# Substitutions in a minibinder against ribosomal protein eS27

The target is the archaeal small ribosomal subunit protein eS27.

Target sequence: MKELIPLPKSYFVRVRCPKCGNEQIIFSHASRVVRCQVCDEVLARPRGGKAEILAPQMEKLGAKSY

Starting binder sequence: SISERTIRRAMNVVDEIERYIDRNVKGPEAALRLVRAFRYALHAVLMRGDRRLALYLVRVARRQLLKILEYDERARRRVREYMRIIMDIIRQ

Backbone model:
């Protein structure tokens, strides 16, 4: 049973704030609104599962470790 | 550059977090999902030797995991302790 379950689709991603250019890491399934730690711009909104990521995604961390 | 021993030590602590959550947290699925994503991400960042990004990733993962565990104070204390150990290992 466990062996038939797909690999986890959750990830951490480095994004760039579209307003101020600050880069920060977001969890793909964030349960609350994620704001830029520099200028408070909304970067992601929760959706009960995978969040809506509004900021440009620069790099998924670990996605290519295979 | 980060030594193989340092990477192994840090990843062992991540495995301990996963085991703790699996055994002790009620409804652990969301927390386990995060810890597994964290494991893959931390390993990749450590393997490329990016100590600064690794430390930042640990802080982000800690914050998100604590939000998931907001009503489980014992688990929150254990997560803080484990994440501090990981950061100390990485700083070595």
């Amino acid at each position: 049973m466990k062996e038939l379950i797909p690999l986890p689709k959750s990830y951490f991603v480095r994004v760039r704030c579209p307003k101020c250019g600050n880069e920060q890491i977001i969890f793909s399934h964030a349960s609350r609104v994620v704001r830029c730690q520099v200028c408070d711009e909304v970067l992601a909104r929760p959706r009960g599962g995978k969040a809506e990521i509004l900021a440009p995604q620069m790099e998924k961390l670990g996605a290519k470790s295979y | 550059s980060i030594s193989e021993r340092t990477i192994r030590r840090a990843m062992n602590v991540v495995d301990e977090i996963e085991r703790y959550i699996d055994r002790n947290v009620k409804g652990p699925e969301a927390a386990l999902r995060l810890v597994r994503a964290f494991r893959y991400a931390l390993h990749a960042v450590l393997m490329r030797g990016d100590r600064r990004l690794a430390l930042y990733l640990v802080r982000v993962a800690r914050r998100q995991l604590l939000k998931i565990l907001e009503y489980d104070e014992r688990a929150r204390r254990r997560v803080r302790e484990y994440m501090r150990i990981i950061m100390d290992i990485i700083r070595q």

All structures and outcomes here are computed from a model, so they are plausible predictions that no measurement has confirmed.

## R33D/F38L

Q: On helix 2 of the starting binder, R33 lies against target S10 and H29, and F38 against target F12. What does R33D/F38L do?

A: The calculation strongly favors this variant, which becomes the parent, the design that further substitutions build on. D33 meets target P8 and K9 and hydrogen-bonds to S10 and the backbone of K9 and S10, while L38 only grazes F12. Binder R36, A37 and Y40 also gain contacts at target L7 or P8. Aspartate probably suits this loop's hydrogen-bond donors, though neither substitution is tested alone.

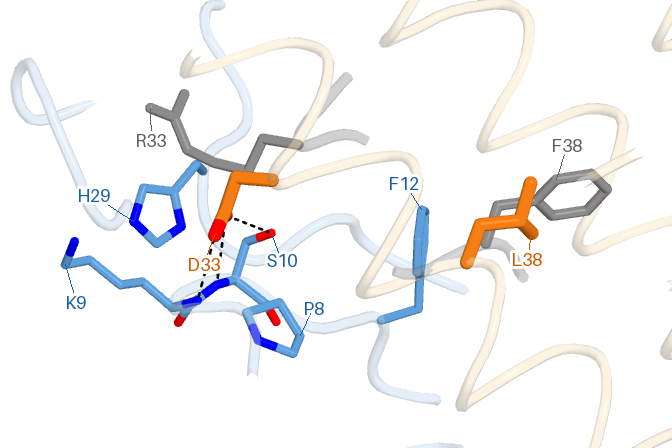
R33D/F38L with target P8, K9, S10, F12 and H29, showing old side chains in gray, new ones in orange and target residues in blue. Each close-up shows one of several predicted models, with close polar atoms joined by dashes; the description keeps to bonds found in a majority of the models.

## L57M

Q: Binder L57, on helix 3, rests against target F12 and I25. How does L57M fare?

A: It is strongly disfavored, and the parent keeps leucine. M57 holds both contacts and reaches target L61, but binder Y56 loses its hydrogen bond to the target I25 backbone. The longer side chain may disturb how helix 3 sits.

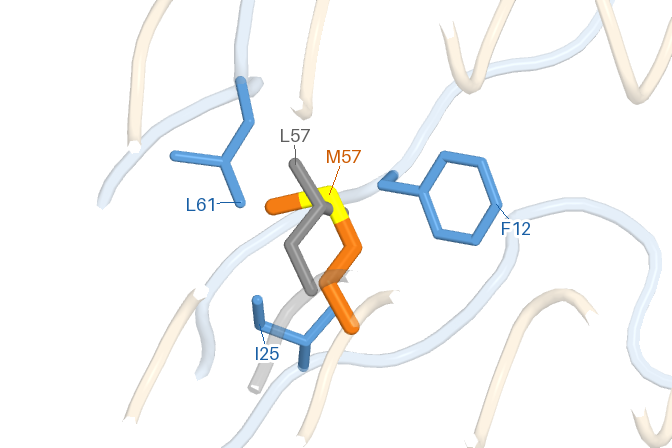
L57M with target F12, I25 and L61.

## R39M

Q: R39, on binder helix 2, only brushes target I5. What follows from R39M?

A: The calculation disfavors it by a wide margin, so R39 stays. The model cannot place the variant reliably on the target, a result that the arginine's slight contact does not explain.

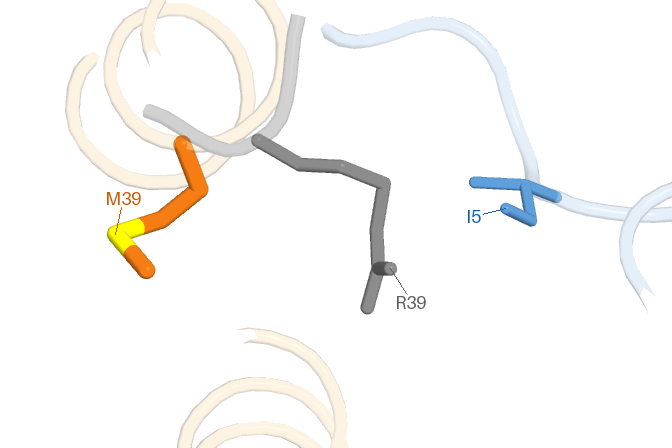
R39M laid onto the parent's pose, near target I5.

## L34Y

Q: L34, on binder helix 2, touches the rings of target F12 and F27. How is L34Y received?

A: This variant is heavily disfavored and is dropped. Y34 touches the same rings, but binder V60 loses target F12, and binder Y56 loses target Q24 and its hydrogen bond to I25. The bulkier ring may push helix 3 out of position.

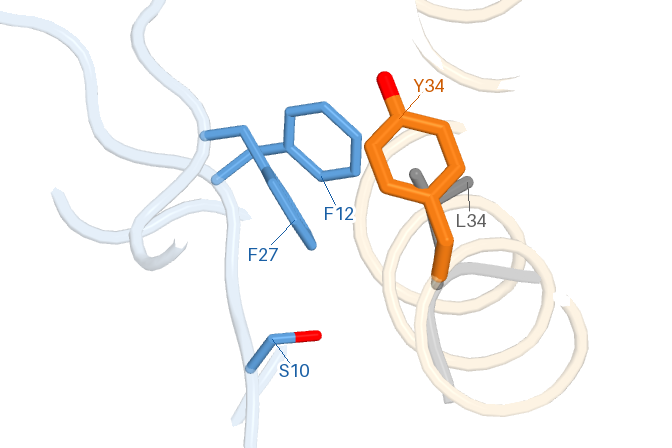
L34Y beside target S10, F12 and F27.

## A37G

Q: A37, on binder helix 2, sits against target P8 and F12. What happens when A37G removes its methyl group?

A: The calculation disfavors the change, and alanine remains. G37 makes only glancing contact with target P8, S10 and F12. Glycine probably leaves a gap and may also make the helix less stable.

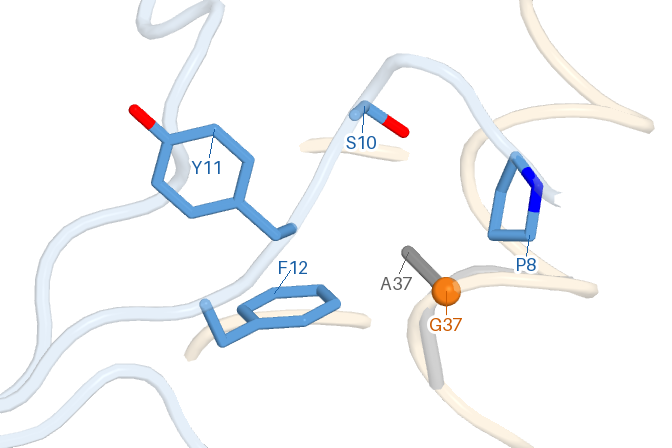
A37G with target P8, S10, Y11 and F12.

## L57Y

Q: L57Y puts an aromatic ring on binder helix 3, where leucine meets target F12 and I25. What is the result?

A: It is strongly disfavored, leaving the parent unchanged. Like methionine, tyrosine adds target L61 while binder Y56 loses its hydrogen bond to target I25. Leucine's shape seems to matter more than extra reach.

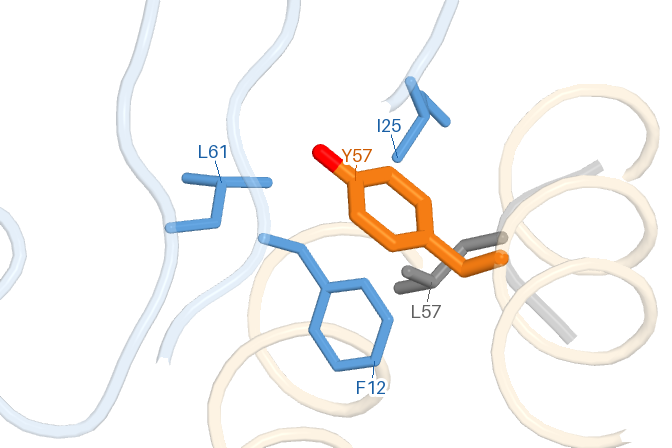
L57Y with target F12, I25 and L61.

## K67N

Q: K67, on binder helix 3, lies near target R32, which is also positively charged. What does K67N do?

A: The calculation favors it, and it becomes the parent. N67 rests against target R32 and hydrogen-bonds to it, and binder E70 gains a salt bridge to the same arginine. The likely benefit is that repulsion gives way to complementary polar contacts.

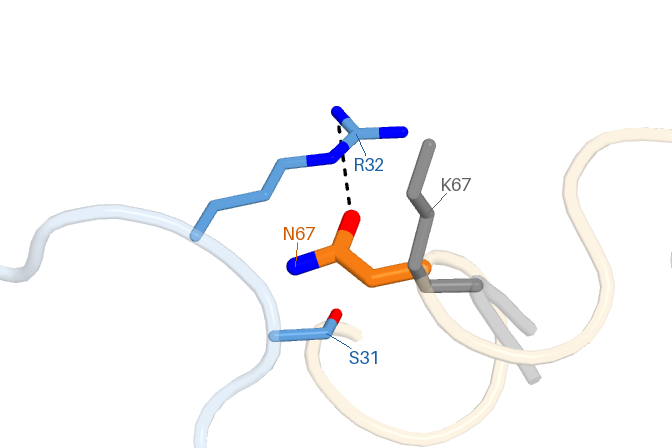
K67N beside target S31 and R32.

## A37S/V60T

Q: In this parent, binder A37 touches target P8, S10 and F12, while V60 on binder helix 3 touches target F12 and I25. How does A37S/V60T compare?

A: It is neither favored nor disfavored to any clear degree, and is not carried forward. Both positions keep their contacts and S37 hydrogen-bonds to target S10, while binder Y56 loses its bond to target I25. Similar size probably makes these substitutions tolerable, although opposing effects could cancel. The result also suggests that losing the Y56 bond cannot alone explain the earlier setbacks.

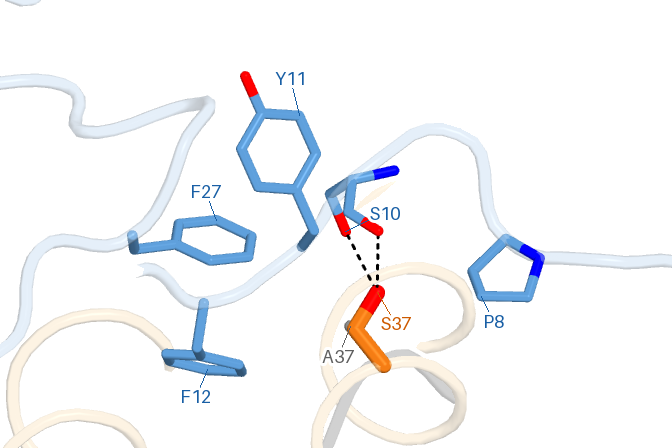
A37S with target P8, S10, Y11, F12 and F27.

## D33L/R36G

Q: On binder helix 2, D33 hydrogen-bonds to target K9 and S10, and both D33 and R36 touch target P8. What comes of D33L/R36G?

A: The pair is disfavored by the calculation and set aside. L33 touches target K9, S10 and H29, but keeps only the hydrogen bond from its own backbone to S10. G36 has no lasting contact. Lost side-chain hydrogen bonds, reduced packing on P8 and glycine's flexibility could each contribute.

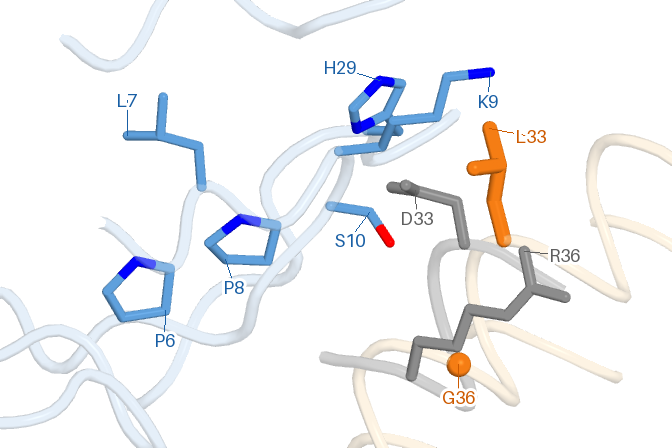
D33L/R36G with target P6, L7, P8, K9, S10 and H29.

## L57R

Q: Binder L57 still lies against target F12 and I25. What is the effect of L57R?

A: The calculation strongly disfavors it, and L57 stays. No dependable arrangement of the complex emerges. A long, charged side chain is presumably hard to accommodate on this nonpolar patch.

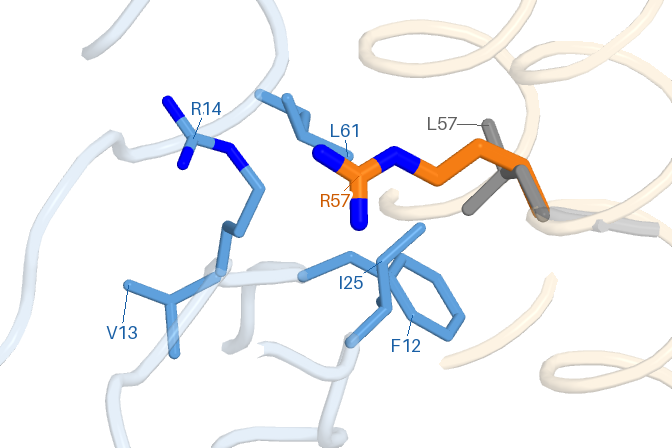
L57R laid onto the parent's pose, with target F12, V13, R14, I25 and L61.

## A44S

Q: A44, on binder helix 2, just grazes target G62. How does A44S fare?

A: The calculation has no real preference, so the parent is kept. S44 is likewise scarcely in contact with G62, which suggests that a small hydroxyl matters little at this edge of the interface.

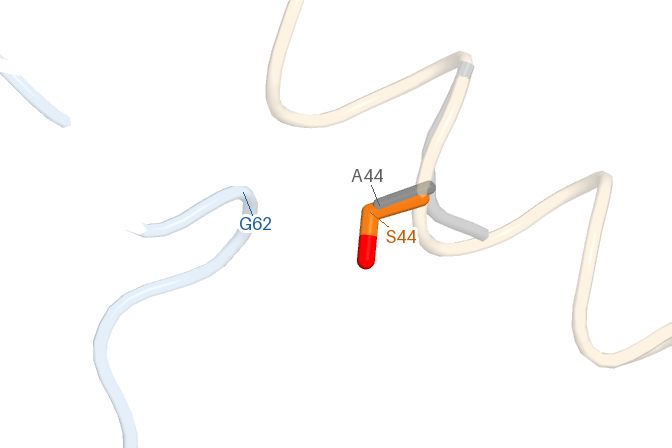
A44S near target G62.

## A41L

Q: A41, on binder helix 2, meets target F12 and L61. What happens with the larger side chain of A41L?

A: It is heavily disfavored, and alanine is retained. L41 touches the same residues, but binder L34 loses target F12, binder Y56 loses target Q24, and the salt bridge from binder R48 to target E59 breaks. Leucine probably props the surfaces apart.

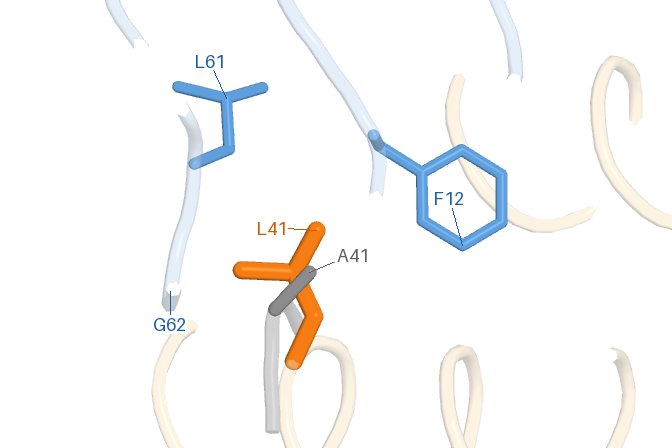
A41L with target F12, L61 and G62.

## A37K

Q: Binder A37 sits among target P8, S10 and F12. How does the calculation treat A37K?

A: Lysine is strongly disfavored and is not adopted. The model finds no trustworthy placement for this variant. Taken with glycine and serine, this points to a space that needs a small side chain and cannot take a long, charged one.

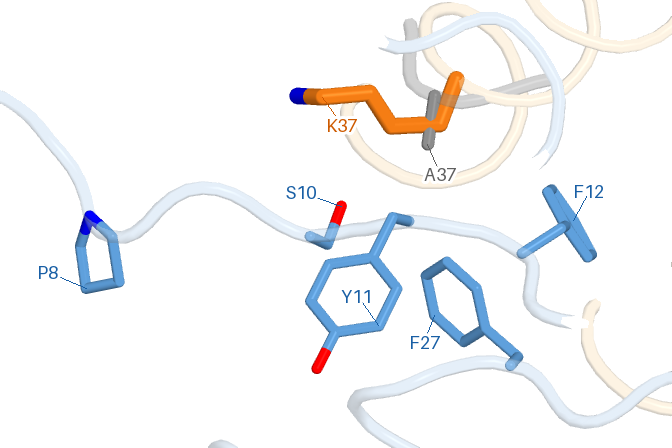
A37K laid onto the parent's pose, with target P8, S10, Y11, F12 and F27.

## A41S/V60M

Q: Binder A41 touches target F12 and L61, and binder V60 touches target F12 and I25. What does A41S/V60M bring?

A: The variant is disfavored by a wide margin, so the parent stands. Both positions keep their contacts, S41 hydrogen-bonds to the target L61 backbone, and M60 extends to target I26 and F27. The added contacts do not explain the outcome; a buried hydroxyl or crowding by methionine might.

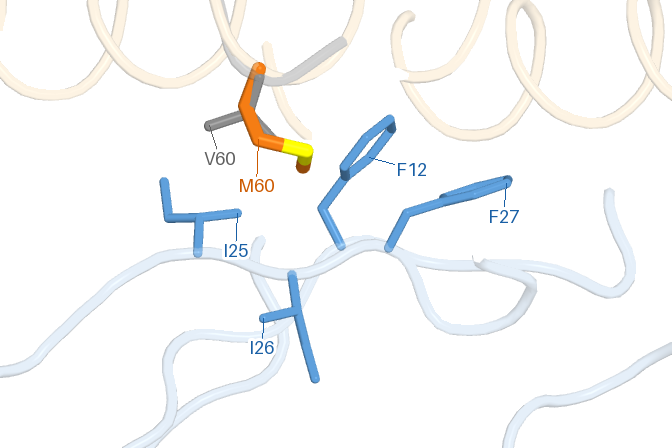
V60M with target F12, I25, I26 and F27.

## V60F

Q: V60F alone enlarges the binder valine that lies on target F12 and I25. How does it compare with the parent?

A: The calculation strongly disfavors it, and valine stays. F60 also reaches target I26 and F27, but binder Y56 loses target Q24 and its hydrogen bond to I25. With threonine tolerated in a pair, the site seems to suit a side chain of valine's size.

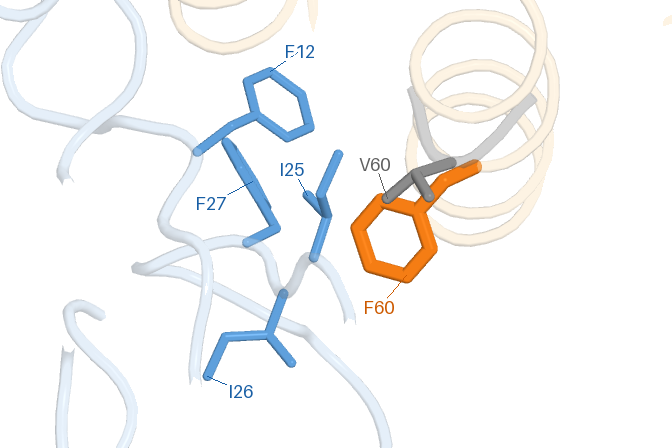
V60F with target F12, I25, I26 and F27.

## L34F/E70R

Q: Binder L34 touches target F12 and F27, and E70, in a binder loop, forms a salt bridge with target R32. What follows from L34F/E70R?

A: This pair is strongly disfavored, and neither substitution is kept. F34 still meets both rings, but R70 has no stable partner, and binder V60 loses target F12 and I25. Crowding like that suspected for L34Y and loss of the salt bridge are both plausible causes.

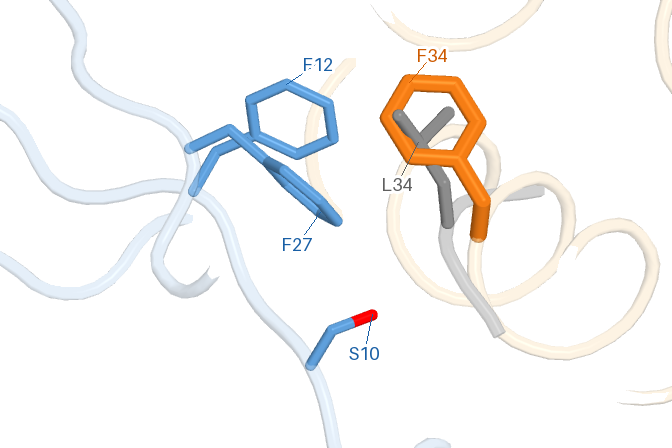
L34F beside target S10, F12 and F27.

## Y56E

Q: Y56, on binder helix 3, lies against target Q24 and I25 and hydrogen-bonds to the I25 backbone. What does Y56E do?

A: It is favored by the calculation and becomes the parent. E56 gives up Q24 but keeps both interactions with I25. Elsewhere, binder V45 gains target L61, though binder R48 comes near the like-charged target R14. Glutamate may meet the strand's backbone with less bulk, letting the helices settle differently.

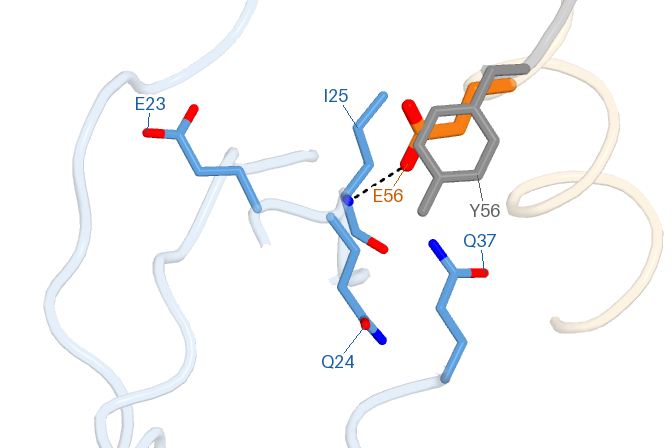
Y56E with target E23, Q24, I25 and Q37.

## Y40M

Q: Y40, on binder helix 2, rests on target L7 and P8. What is the effect of Y40M?

A: The calculation favors the two about equally, and tyrosine is retained. M40 keeps P8 but loses L7, so that contact appears dispensable.

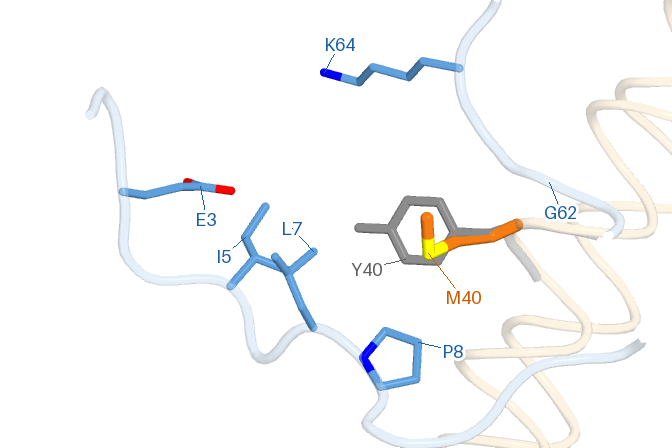
Y40M with target E3, I5, L7, P8, G62 and K64.

## R33D/F38L/Y56E/K67N

The best design overall carries R33D/F38L/Y56E/K67N. The calculation strongly favors it over the start and models its interface with confidence.

Final binder sequence: SISERTIRRAMNVVDEIERYIDRNVKGPEAALDLVRALRYALHAVLMRGDRRLALELVRVARRQLLNILEYDERARRRVREYMRIIMDIIRQ

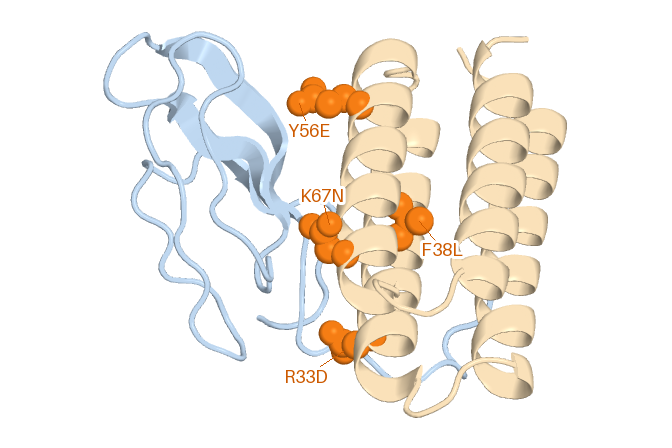
The final complex, with the target in pale blue, the binder in pale orange and the side chains that differ from the start as orange spheres.

## What this target wants from a binder

The predictions favor a close nonpolar fit around target F12 and its neighbors I25, F27 and L61. On the binder, that means leucine at 34 and 57, alanine at 37 and 41, and valine at 60, with serine at 37 and threonine at 60 tolerated together. Every variant with a substantially longer or bulkier side chain at these positions is strongly disfavored, even when it adds contacts.

Around this core, the predictions favor polar partners: aspartate at binder 33 for the loop at target K9 and S10 (introduced together with L38), glutamate at binder 56 for the target I25 backbone, and binder N67 with E70 for target R32. Binder positions 40 and 44 accept the modest changes tried.

The calculation argues against bulk or charge in the core, glycine at binder 37 and positive charge beside target R32. It also disfavors methionine in place of binder R39, for reasons the contacts leave open.